Nanobody binding to the mannose operon regulator ManO

The surface covered on ManO, a regulator of the mannose operon from Bacilli, combined hydrophobic strands with polar loops and a short helical stretch. A 113-residue nanobody lay across it. All structures and outcomes described here were computed by models, not measured in experiments.

Target: MRTILATNNSEIFYETKGTAYLGVVENGKIILGDAGFEFEYKNPRRGQNIFFTWSSIKSAEVDVSISGKLGQQFSLILDTQAKVRFSSKDSGSILKKVAEYVGKENIVRAPSLLDPFRRAFKK

Starting nanobody: EVQLVESGGGVVQPGGSLRLSCVASRIIDRISVMAWYRQTPGNQRDWLATILRNTPLNYADSVKGRFTVSRDNAKNTVYLQMNSLRPEDTALYYCRDNDGDYWGQGTLVTVSS

Predicted starting complex, target first:
Amino acid sequence: MRTILATNNSEIFYETKGTAYLGVVENGKIILGDAGFEFEYKNPRRGQNIFFTWSSIKSAEVDVSISGKLGQQFSLILDTQAKVRFSSKDSGSILKKVAEYVGKENIVRAPSLLDPFRRAFKK
Amino acid sequence: EVQLVESGGGVVQPGGSLRLSCVASRIIDRISVMAWYRQTPGNQRDWLATILRNTPLNYADSVKGRFTVSRDNAKNTVYLQMNSLRPEDTALYYCRDNDGDYWGQGTLVTVSS
């Protein structure tokens, strides 16, 4: 059981180690609950928890390897079009839960894995 | 419920500057994402800027380079610094939290010579 003095979720359905890319690399814990997607810093002096209500998340983009394997990095796309990037060894489980709230059709492959190959091939 | 109160609007000449404030009735540090919008009569609200905690995330093309969003957690306040104002920036300005369901009355900015 985690000990958190202030949390935005009243029920926690899944939590795992993760990394947030917030201008610098921040290690911590990704927490998925009844109210939303939450990130807790490993060192609480680095910042207060980052929280996105499920309704504020429009979609997610996940990195996919050339071989088609699901990558560890993904981005949440907010309703303001802003992207926030995370990674976790458990990205698949995270995105499965996110899909329950935003819809499976809104979990898409990140286009950046294909952009260099597309530019290299003049059609 | 979070109550958001915008202030700092007024009348300013083209090329001028204003800083808008958005003060929350609850501790703003529980609100990770804030955004600024504006609205002219007869039109939908236009998104302007998004901030995650103290980090600006993105700006609308129409204001990029002229407007800057920032946050002061100690004062429970989010700011919109508006520089190089133009007549087309005349609008009612609103701030919004993560949930987006509540809008204050906004603060009016009028840019005219």
């Amino acid at each position: 059981m985690r000990t958190i003095l202030a949390t935005n979720n009243s029920e926690i359905f899944y939590e795992t180690k993760g990394t947030a890319y917030l201008g610098v690399v921040e290690n911590g814990k990704i927490i998925l609950g009844d109210a939303g997607f939450e990130f807790e810093y490993k060192n609480p002096r680095r910042g207060q928890n980052i929280f996105f209500t499920w309704s504020s998340i429009k979609s997610a983009e996940v990195d996919v390897s050339i071989s088609g394997k699901l990558g560890q990095q993904f981005s949440l796309i907010l309703d303001t079009q802003a992207k926030v990037r995370f990674s976790s060894k458990d990205s698949g489980s995270i995105l499965k839960k996110v899909a329950e709230y935003v819809g499976k059709e809104n979990i898409v492959r990140a286009p950046s894995l294909l952009d260099p190959f597309r530019r290299a091939f003049k059609k | 419920e979070v109550q958001l109160v915008e202030s700092g609007g007024g009348v300013v000449q083209p090329g001028g500057s204003l800083r808008l404030s958005c003060v929350a009735s609850r501790i703003i540090d529980r609100i990770s994402v804030m955004a600024w919008y504006r609205q002219t009569p007869g039109n939908q609200r236009d998104w302007l800027a998004t901030i995650l905690r103290n980090t600006p995330l993105n700006y609308a093309d129409s204001v990029k380079g002229r407007f800057t969003v920032s946050r002061d957690n100690a004062k429970n306040t989010v700011y919109l610094q508006m520089n190089s104002l133009r007549p087309e920036d005349t609008a009612l300005y609103y701030c919004r939290d993560n949930d987006g369901d509540y809008w204050g009355q906004g603060t009016l900015v009028t840019v005219s010579s």

Numbering runs sequentially along each chain, not by an antibody scheme. Initially, the binder's CDR1 and CDR2 loops covered the target's Ile50 to Phe52 strand, CDR2 also reached its Thr80, Ala82 and Val84, and CDR3 formed a salt bridge with its Asp79. Each variant made swaps in the reference, meaning the best binder so far, and was compared with it.

Variant 1. Serine 32 to asparagine in CDR1, with asparagine 98 to valine and aspartate 99 to asparagine in CDR3, was expected to enhance affinity greatly. Binder Asp99 had only grazed target Thr53. Asn99 packed against the target's Phe51, Phe52 and Thr53, hydrogen-bonding to the Phe51 and Thr53 backbone and to Ser56. An amide can donate hydrogen bonds where a carboxylate cannot, which plausibly suited this exposed backbone. Binder Asn32 kept serine's bond to Phe51 but lost its packing, and position 98 remained marginal. No swap was tested alone, and all three entered the reference.

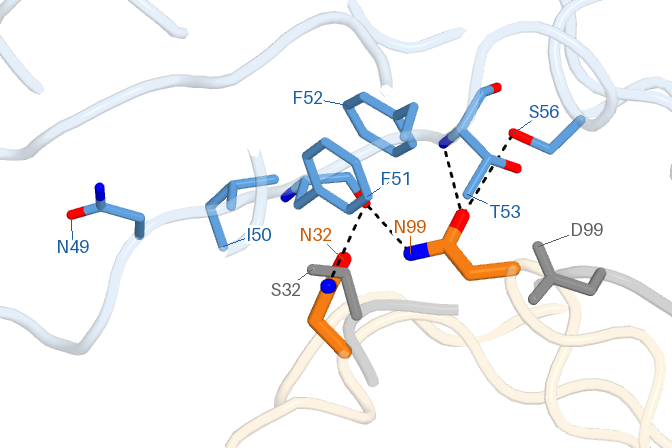
Aspartate 99 to asparagine and serine 32 to asparagine near target Phe51, Thr53 and Ser56, with old side chains gray, new ones orange and target residues blue. In every panel, a dashed line is a polar contact in that particular model; a bond that most other predictions lack is treated as absent in the text.

Variant 2. Isoleucine 27 to phenylalanine in CDR1, with threonine 50 to alanine and asparagine 58 to arginine in CDR2, was expected to hurt badly. No reliable binding position emerged. Binder Thr50 and Asn58 had both hydrogen-bonded to target Thr80 and packed against Ala82, while Ile27 had no lasting contact. Alanine lacks the hydroxyl, and arginine may have been too long.

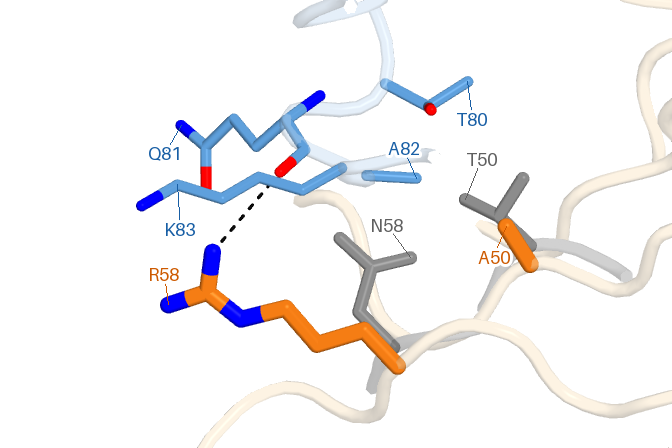
Asparagine 58 to arginine and threonine 50 to alanine beside target Thr80 to Lys83.

Variant 3. With aspartate 29 to tyrosine and asparagine 32 to phenylalanine in CDR1, plus asparagine 58 to glutamine, the modelled interface deteriorated sharply. The binder's placement became uncertain. Its Asp29 had merely brushed target Gln48, but Asn32 and Asn58 had bonded to target backbone. Phenylalanine's ring cannot do that, and glutamine's extra carbon may have misplaced the amide.

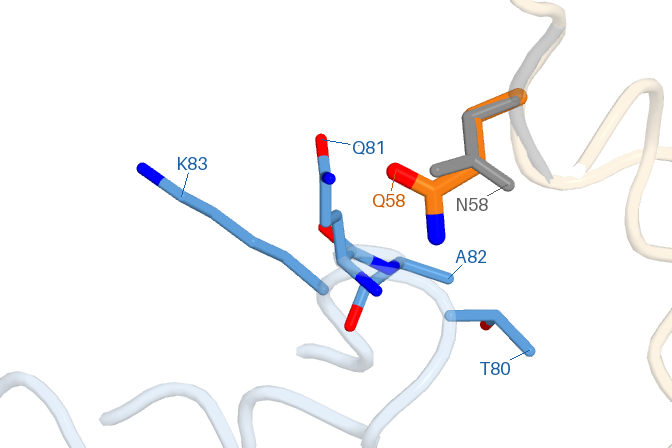
Asparagine 58 to glutamine, overlaid on the earlier pose near target Thr80 and Ala82.

Variant 4. Aspartate 29 to threonine, with leucine 57 to phenylalanine and asparagine 58 to serine in CDR2, was expected to reduce affinity considerably. Binder Phe57 extended leucine's packing from target Ala82 to Lys83 and Val84, and Val98 gained packing on target Thr80. However, the binder's shorter Ser58 lost the bond to Thr80, Asn99 lost its bond to target Ser56, and Thr29 made no stable contact. Added packing apparently did not compensate for lost hydrogen bonds.

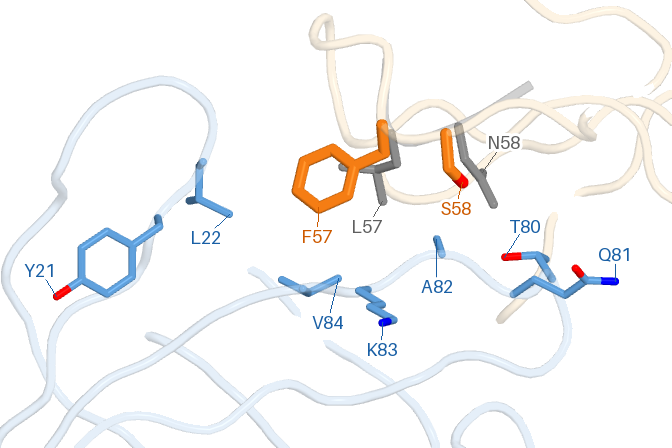
Leucine 57 to phenylalanine and asparagine 58 to serine near target Thr80 to Val84.

Variant 5. Combining aspartate 29 to threonine, arginine 30 to lysine and leucine 57 to glutamate was expected to hurt severely. The model could not place the binder dependably. Its two CDR1 residues had only skimmed target Gln48 and Asn8, so suspicion fell on position 57, where a charge replaced the hydrophobic cover over target Ala82.

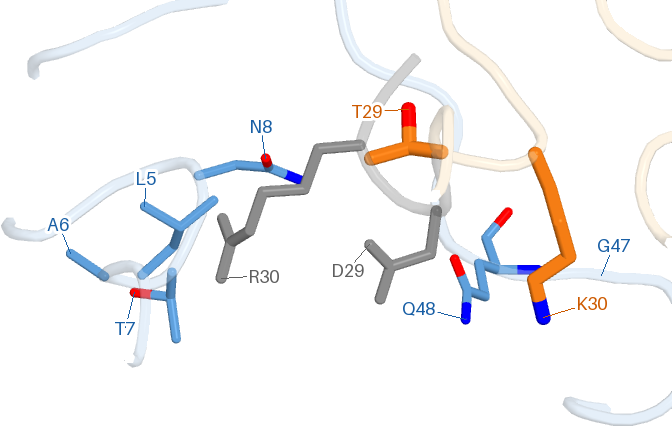
Arginine 30 to lysine and aspartate 29 to threonine, overlaid on the earlier pose near target Asn8 and Gln48.

Variant 6. After aspartate 29 to leucine, with leucine 52 to isoleucine and threonine 55 to lysine in CDR2, the modelled interface deteriorated greatly. No trustworthy arrangement was found. Binder Leu52 had nestled against the target's Ile50, Phe52 and Val84, where isoleucine's earlier branching might fit poorly. Lysine also replaced the binder threonine that had bonded to the backbone of target Leu22.

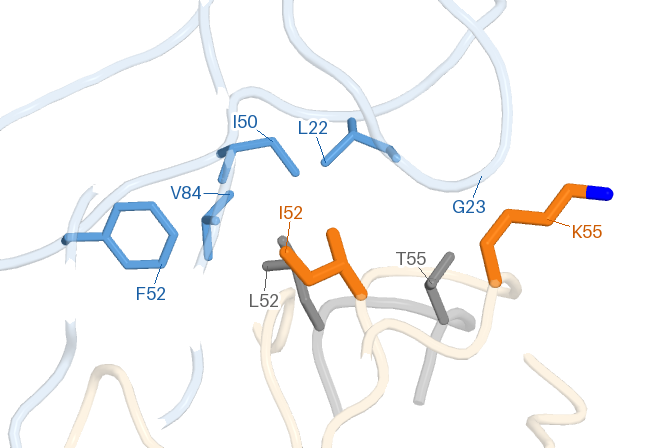
Leucine 52 to isoleucine and threonine 55 to lysine near target Leu22, Ile50, Phe52 and Val84.

Variant 7. Aspartate 29 to glycine, leucine 57 to valine and asparagine 99 to serine were together expected to reduce affinity steeply. The binding geometry was unresolved. The shorter binder side chains may have weakened both the packing of position 57 on target Ala82 and the network linking position 99 to target Phe51, Thr53 and Ser56.

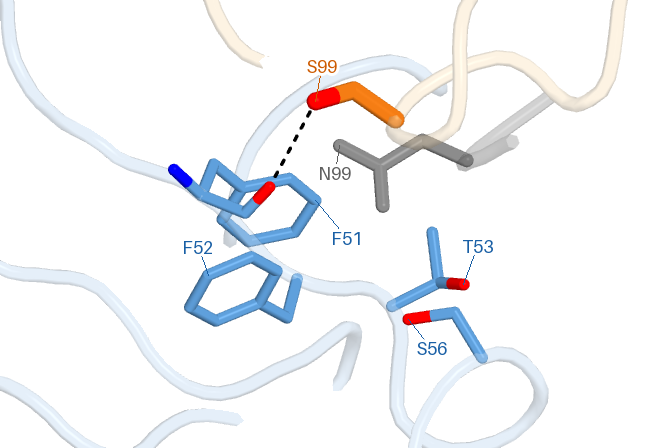
Asparagine 99 to serine beside target Phe51, Phe52, Thr53 and Ser56.

Variant 8. Alanine 35 to arginine in CDR1, threonine 55 to methionine and leucine 57 to valine were expected to hurt substantially. The binder found no convincing position. Its Ala35 had sat just within reach of target Thr80, perhaps leaving little room for arginine, though the residues contacting target Leu22 and Ala82 had changed too.

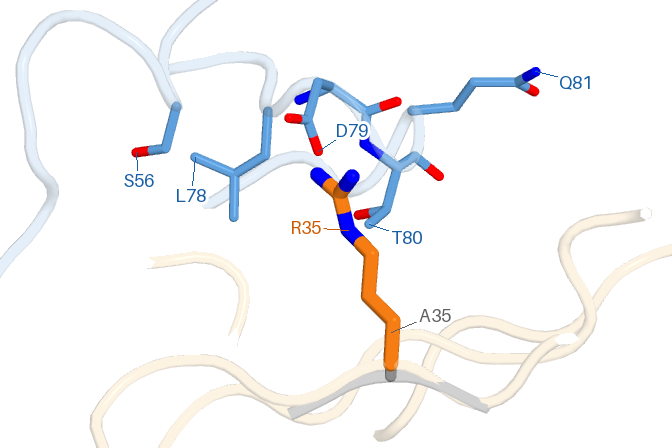
Alanine 35 to arginine, overlaid on the earlier pose near target Leu78 to Gln81.

Variant 9. With isoleucine 28 to threonine and aspartate 29 to serine in CDR1, plus threonine 55 to isoleucine, the modelled interface improved. Binder Ile55 exchanged threonine's backbone hydrogen bond for packing against target Leu22, a reasonable hydrophobic pairing. Neither new CDR1 residue held a steady contact, and binder Arg53 stopped packing on target Ile50. Ile55 plausibly contributed, but was not isolated. This variant became the reference.

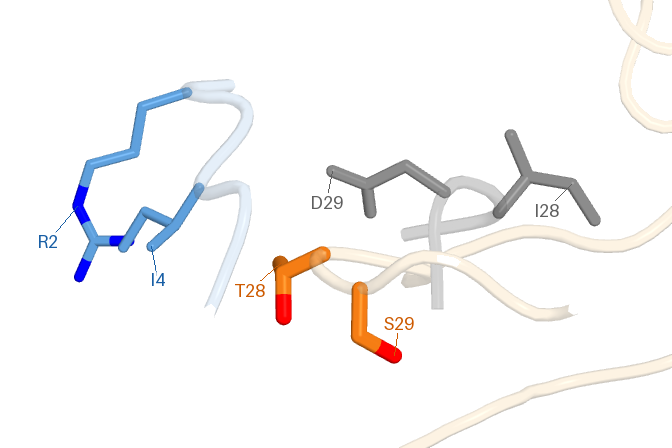
Aspartate 29 to serine and isoleucine 28 to threonine near target Arg2 and Ile4, with the old binder overlaid on the new pose.

Variant 10. Threonine 28 to isoleucine, with isoleucine 55 to arginine and proline 56 to isoleucine in CDR2, was expected to reduce affinity markedly. Yet binder Arg55 packed on target Leu22 and bonded to its backbone, and Val98 gained packing on target Thr80. Binder positions 28 and 56 still lacked stable contacts. The contacts did not explain the result, though removing proline might have loosened the loop.

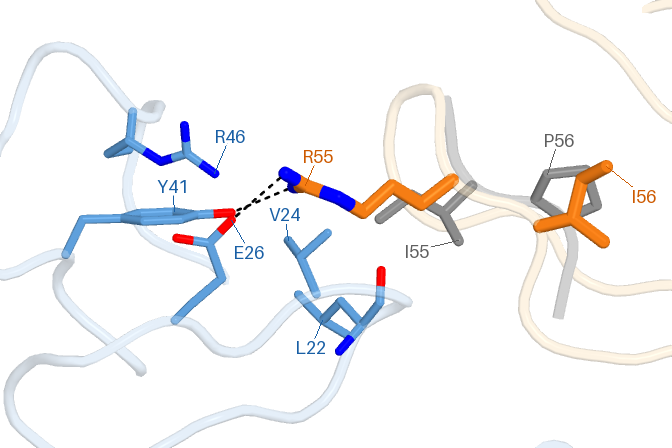
Isoleucine 55 to arginine and proline 56 to isoleucine near target Leu22, Val24 and Glu26.

Variant 11. Arginine 30 to tyrosine, threonine 50 to alanine and arginine 53 to phenylalanine were expected to hurt heavily. The predicted complex was unreliable. Binder Arg30 had scarcely met target Asn8, but the two CDR2 swaps removed side chains able to bond to target Thr80 and the Asn49 backbone, a likelier cause.

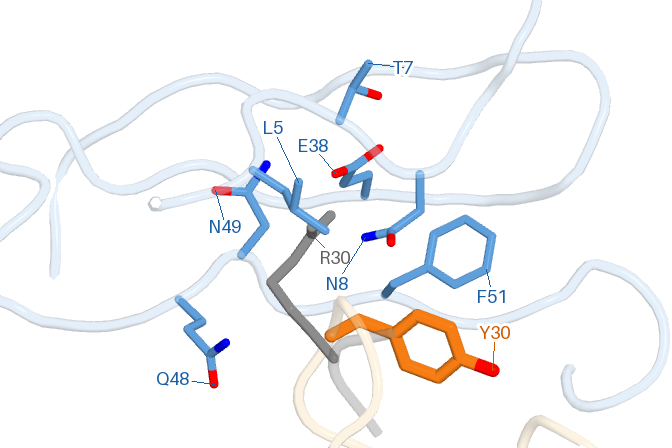
Arginine 30 to tyrosine near target Asn8, Gln48, Asn49 and Phe51.

Variant 12. Following serine 29 to leucine, alanine 35 to glycine and leucine 57 to isoleucine, the modelled interface deteriorated severely. No clear binding mode remained. Binder positions 29 and 35 had offered little contact, so a changed shape against target Ala82, or added flexibility from glycine, could have been responsible.

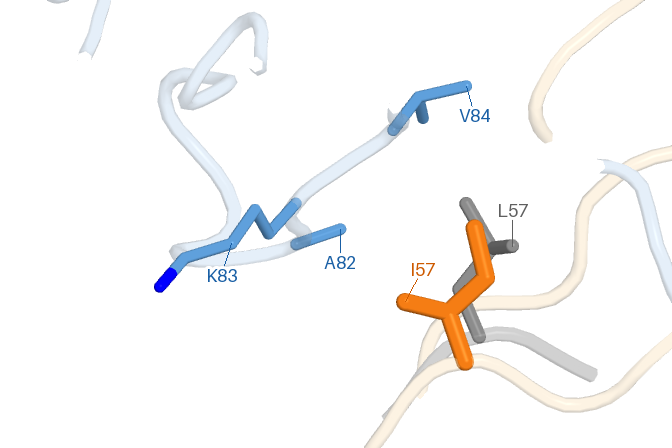
Leucine 57 to isoleucine beside target Ala82, Lys83 and Val84.

Variant 13. Asparagine 32 to tyrosine, with arginine 96 to tyrosine and asparagine 99 to threonine in CDR3, was expected to reduce affinity greatly. The binder could not be positioned with confidence. Its Asn32 had by now only brushed the target, whereas Arg96 had paired with target Asp79 and Asn99 had gripped the strand. Losing that charge and that amide probably mattered more.

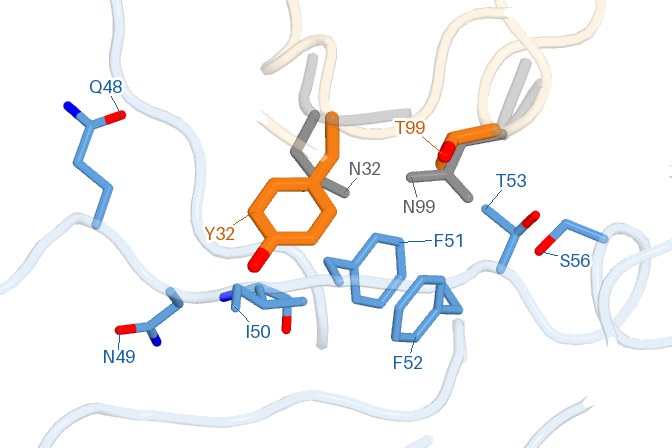
Asparagine 99 to threonine and asparagine 32 to tyrosine, overlaid on the earlier pose near target Asn49 to Thr53.

Variant 14. Threonine 50 to valine, leucine 57 to isoleucine and asparagine 99 to arginine were expected to hurt badly. The docking was again uncertain. In the binder, valine kept threonine's shape but lacked the hydroxyl for target Thr80, isoleucine reshaped the group facing target Ala82, and arginine may have overfilled the site of Asn99.

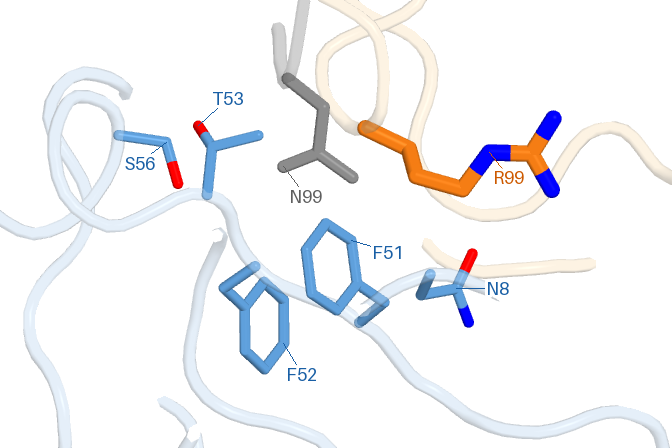
Asparagine 99 to arginine near target Phe51, Thr53 and Ser56.

Variant 15. With serine 29 to glycine and valine 33 to isoleucine in CDR1, plus arginine 96 to tyrosine, the modelled interface deteriorated sharply. The binder shifted. Its neutral Tyr96 lost the salt bridge to target Asp79, Ile33 only grazed the target Phe52 on which valine had packed, and position 29 stayed free. Binder Asn58 also lost its bond to target Thr80, and Asn99 its packing on both target phenylalanines, suggesting that these contacts depended on one another.

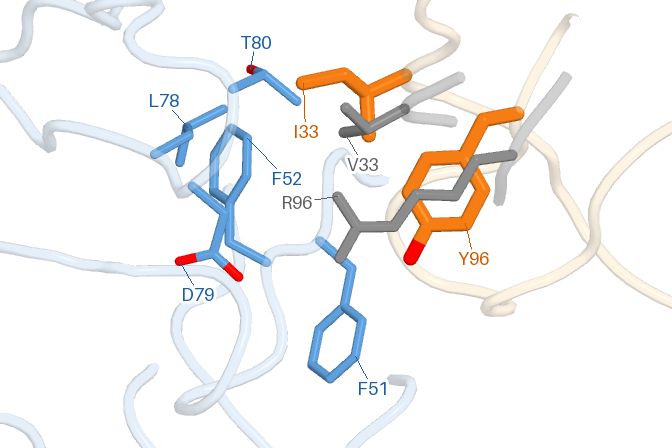
Valine 33 to isoleucine and arginine 96 to tyrosine near target Phe52, Leu78 and Asp79.

Variant 16. Serine 29 to threonine, arginine 53 to threonine and asparagine 99 to serine were expected to reduce affinity substantially. Binder Ser99 still bonded to target Phe51 and Thr53, but lost asparagine's packing and its bond to Ser56. Binder Thr53 packed on target Ile50 instead of bonding to the Asn49 backbone. Elsewhere in the binder, Thr29 brushed target Asn8 and Arg30 packed on target Asn49, apparently too little to offset the losses.

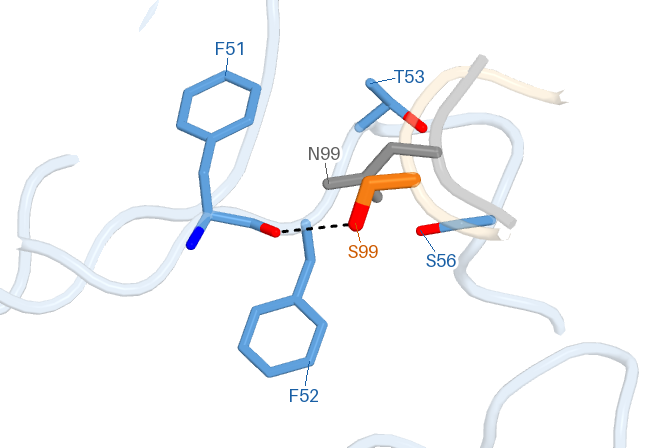
Asparagine 99 to serine against target Phe51 to Thr53 and Ser56.

The best design was variant 9, which carried Thr28, Ser29, Asn32, Ile55, Val98 and Asn99. Its interface was modelled with confidence, and it was expected to enhance affinity greatly over the starting nanobody.

Final nanobody: EVQLVESGGGVVQPGGSLRLSCVASRITSRINVMAWYRQTPGNQRDWLATILRNIPLNYADSVKGRFTVSRDNAKNTVYLQMNSLRPEDTALYYCRDVNGDYWGQGTLVTVSS

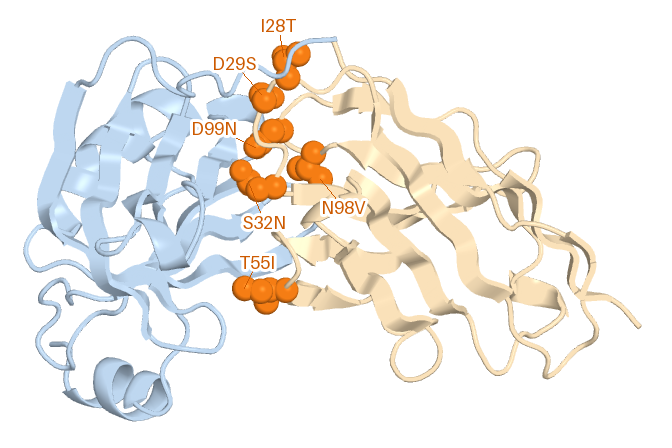
The whole final complex, with the target pale blue, the binder pale orange and side chains differing from the start as orange spheres.

Because swaps always came in groups, preferences at single positions remained inferences. The predictions favored compact polar binder residues at the target's hydrogen-bonding sites: Asn99 against Phe51, Thr53 and Ser56, and Thr50 and Asn58 against Thr80. They also favored binder Arg96 opposite the target's acidic Asp79, and Arg53 reaching the backbone of target Asn49.

For packing, they favored aliphatic binder side chains: Val33 on target Phe52, Leu52 on target Ile50, Phe52 and Val84, Leu57 on target Ala82, and Ile55 on target Leu22. Framework Trp47, never varied, rested on target Thr80. The predictions argued against aromatic rings at binder position 32, losing the charge at 96, and replacing Thr50, Leu57, Asn58 or Asn99, even with close chemical relatives.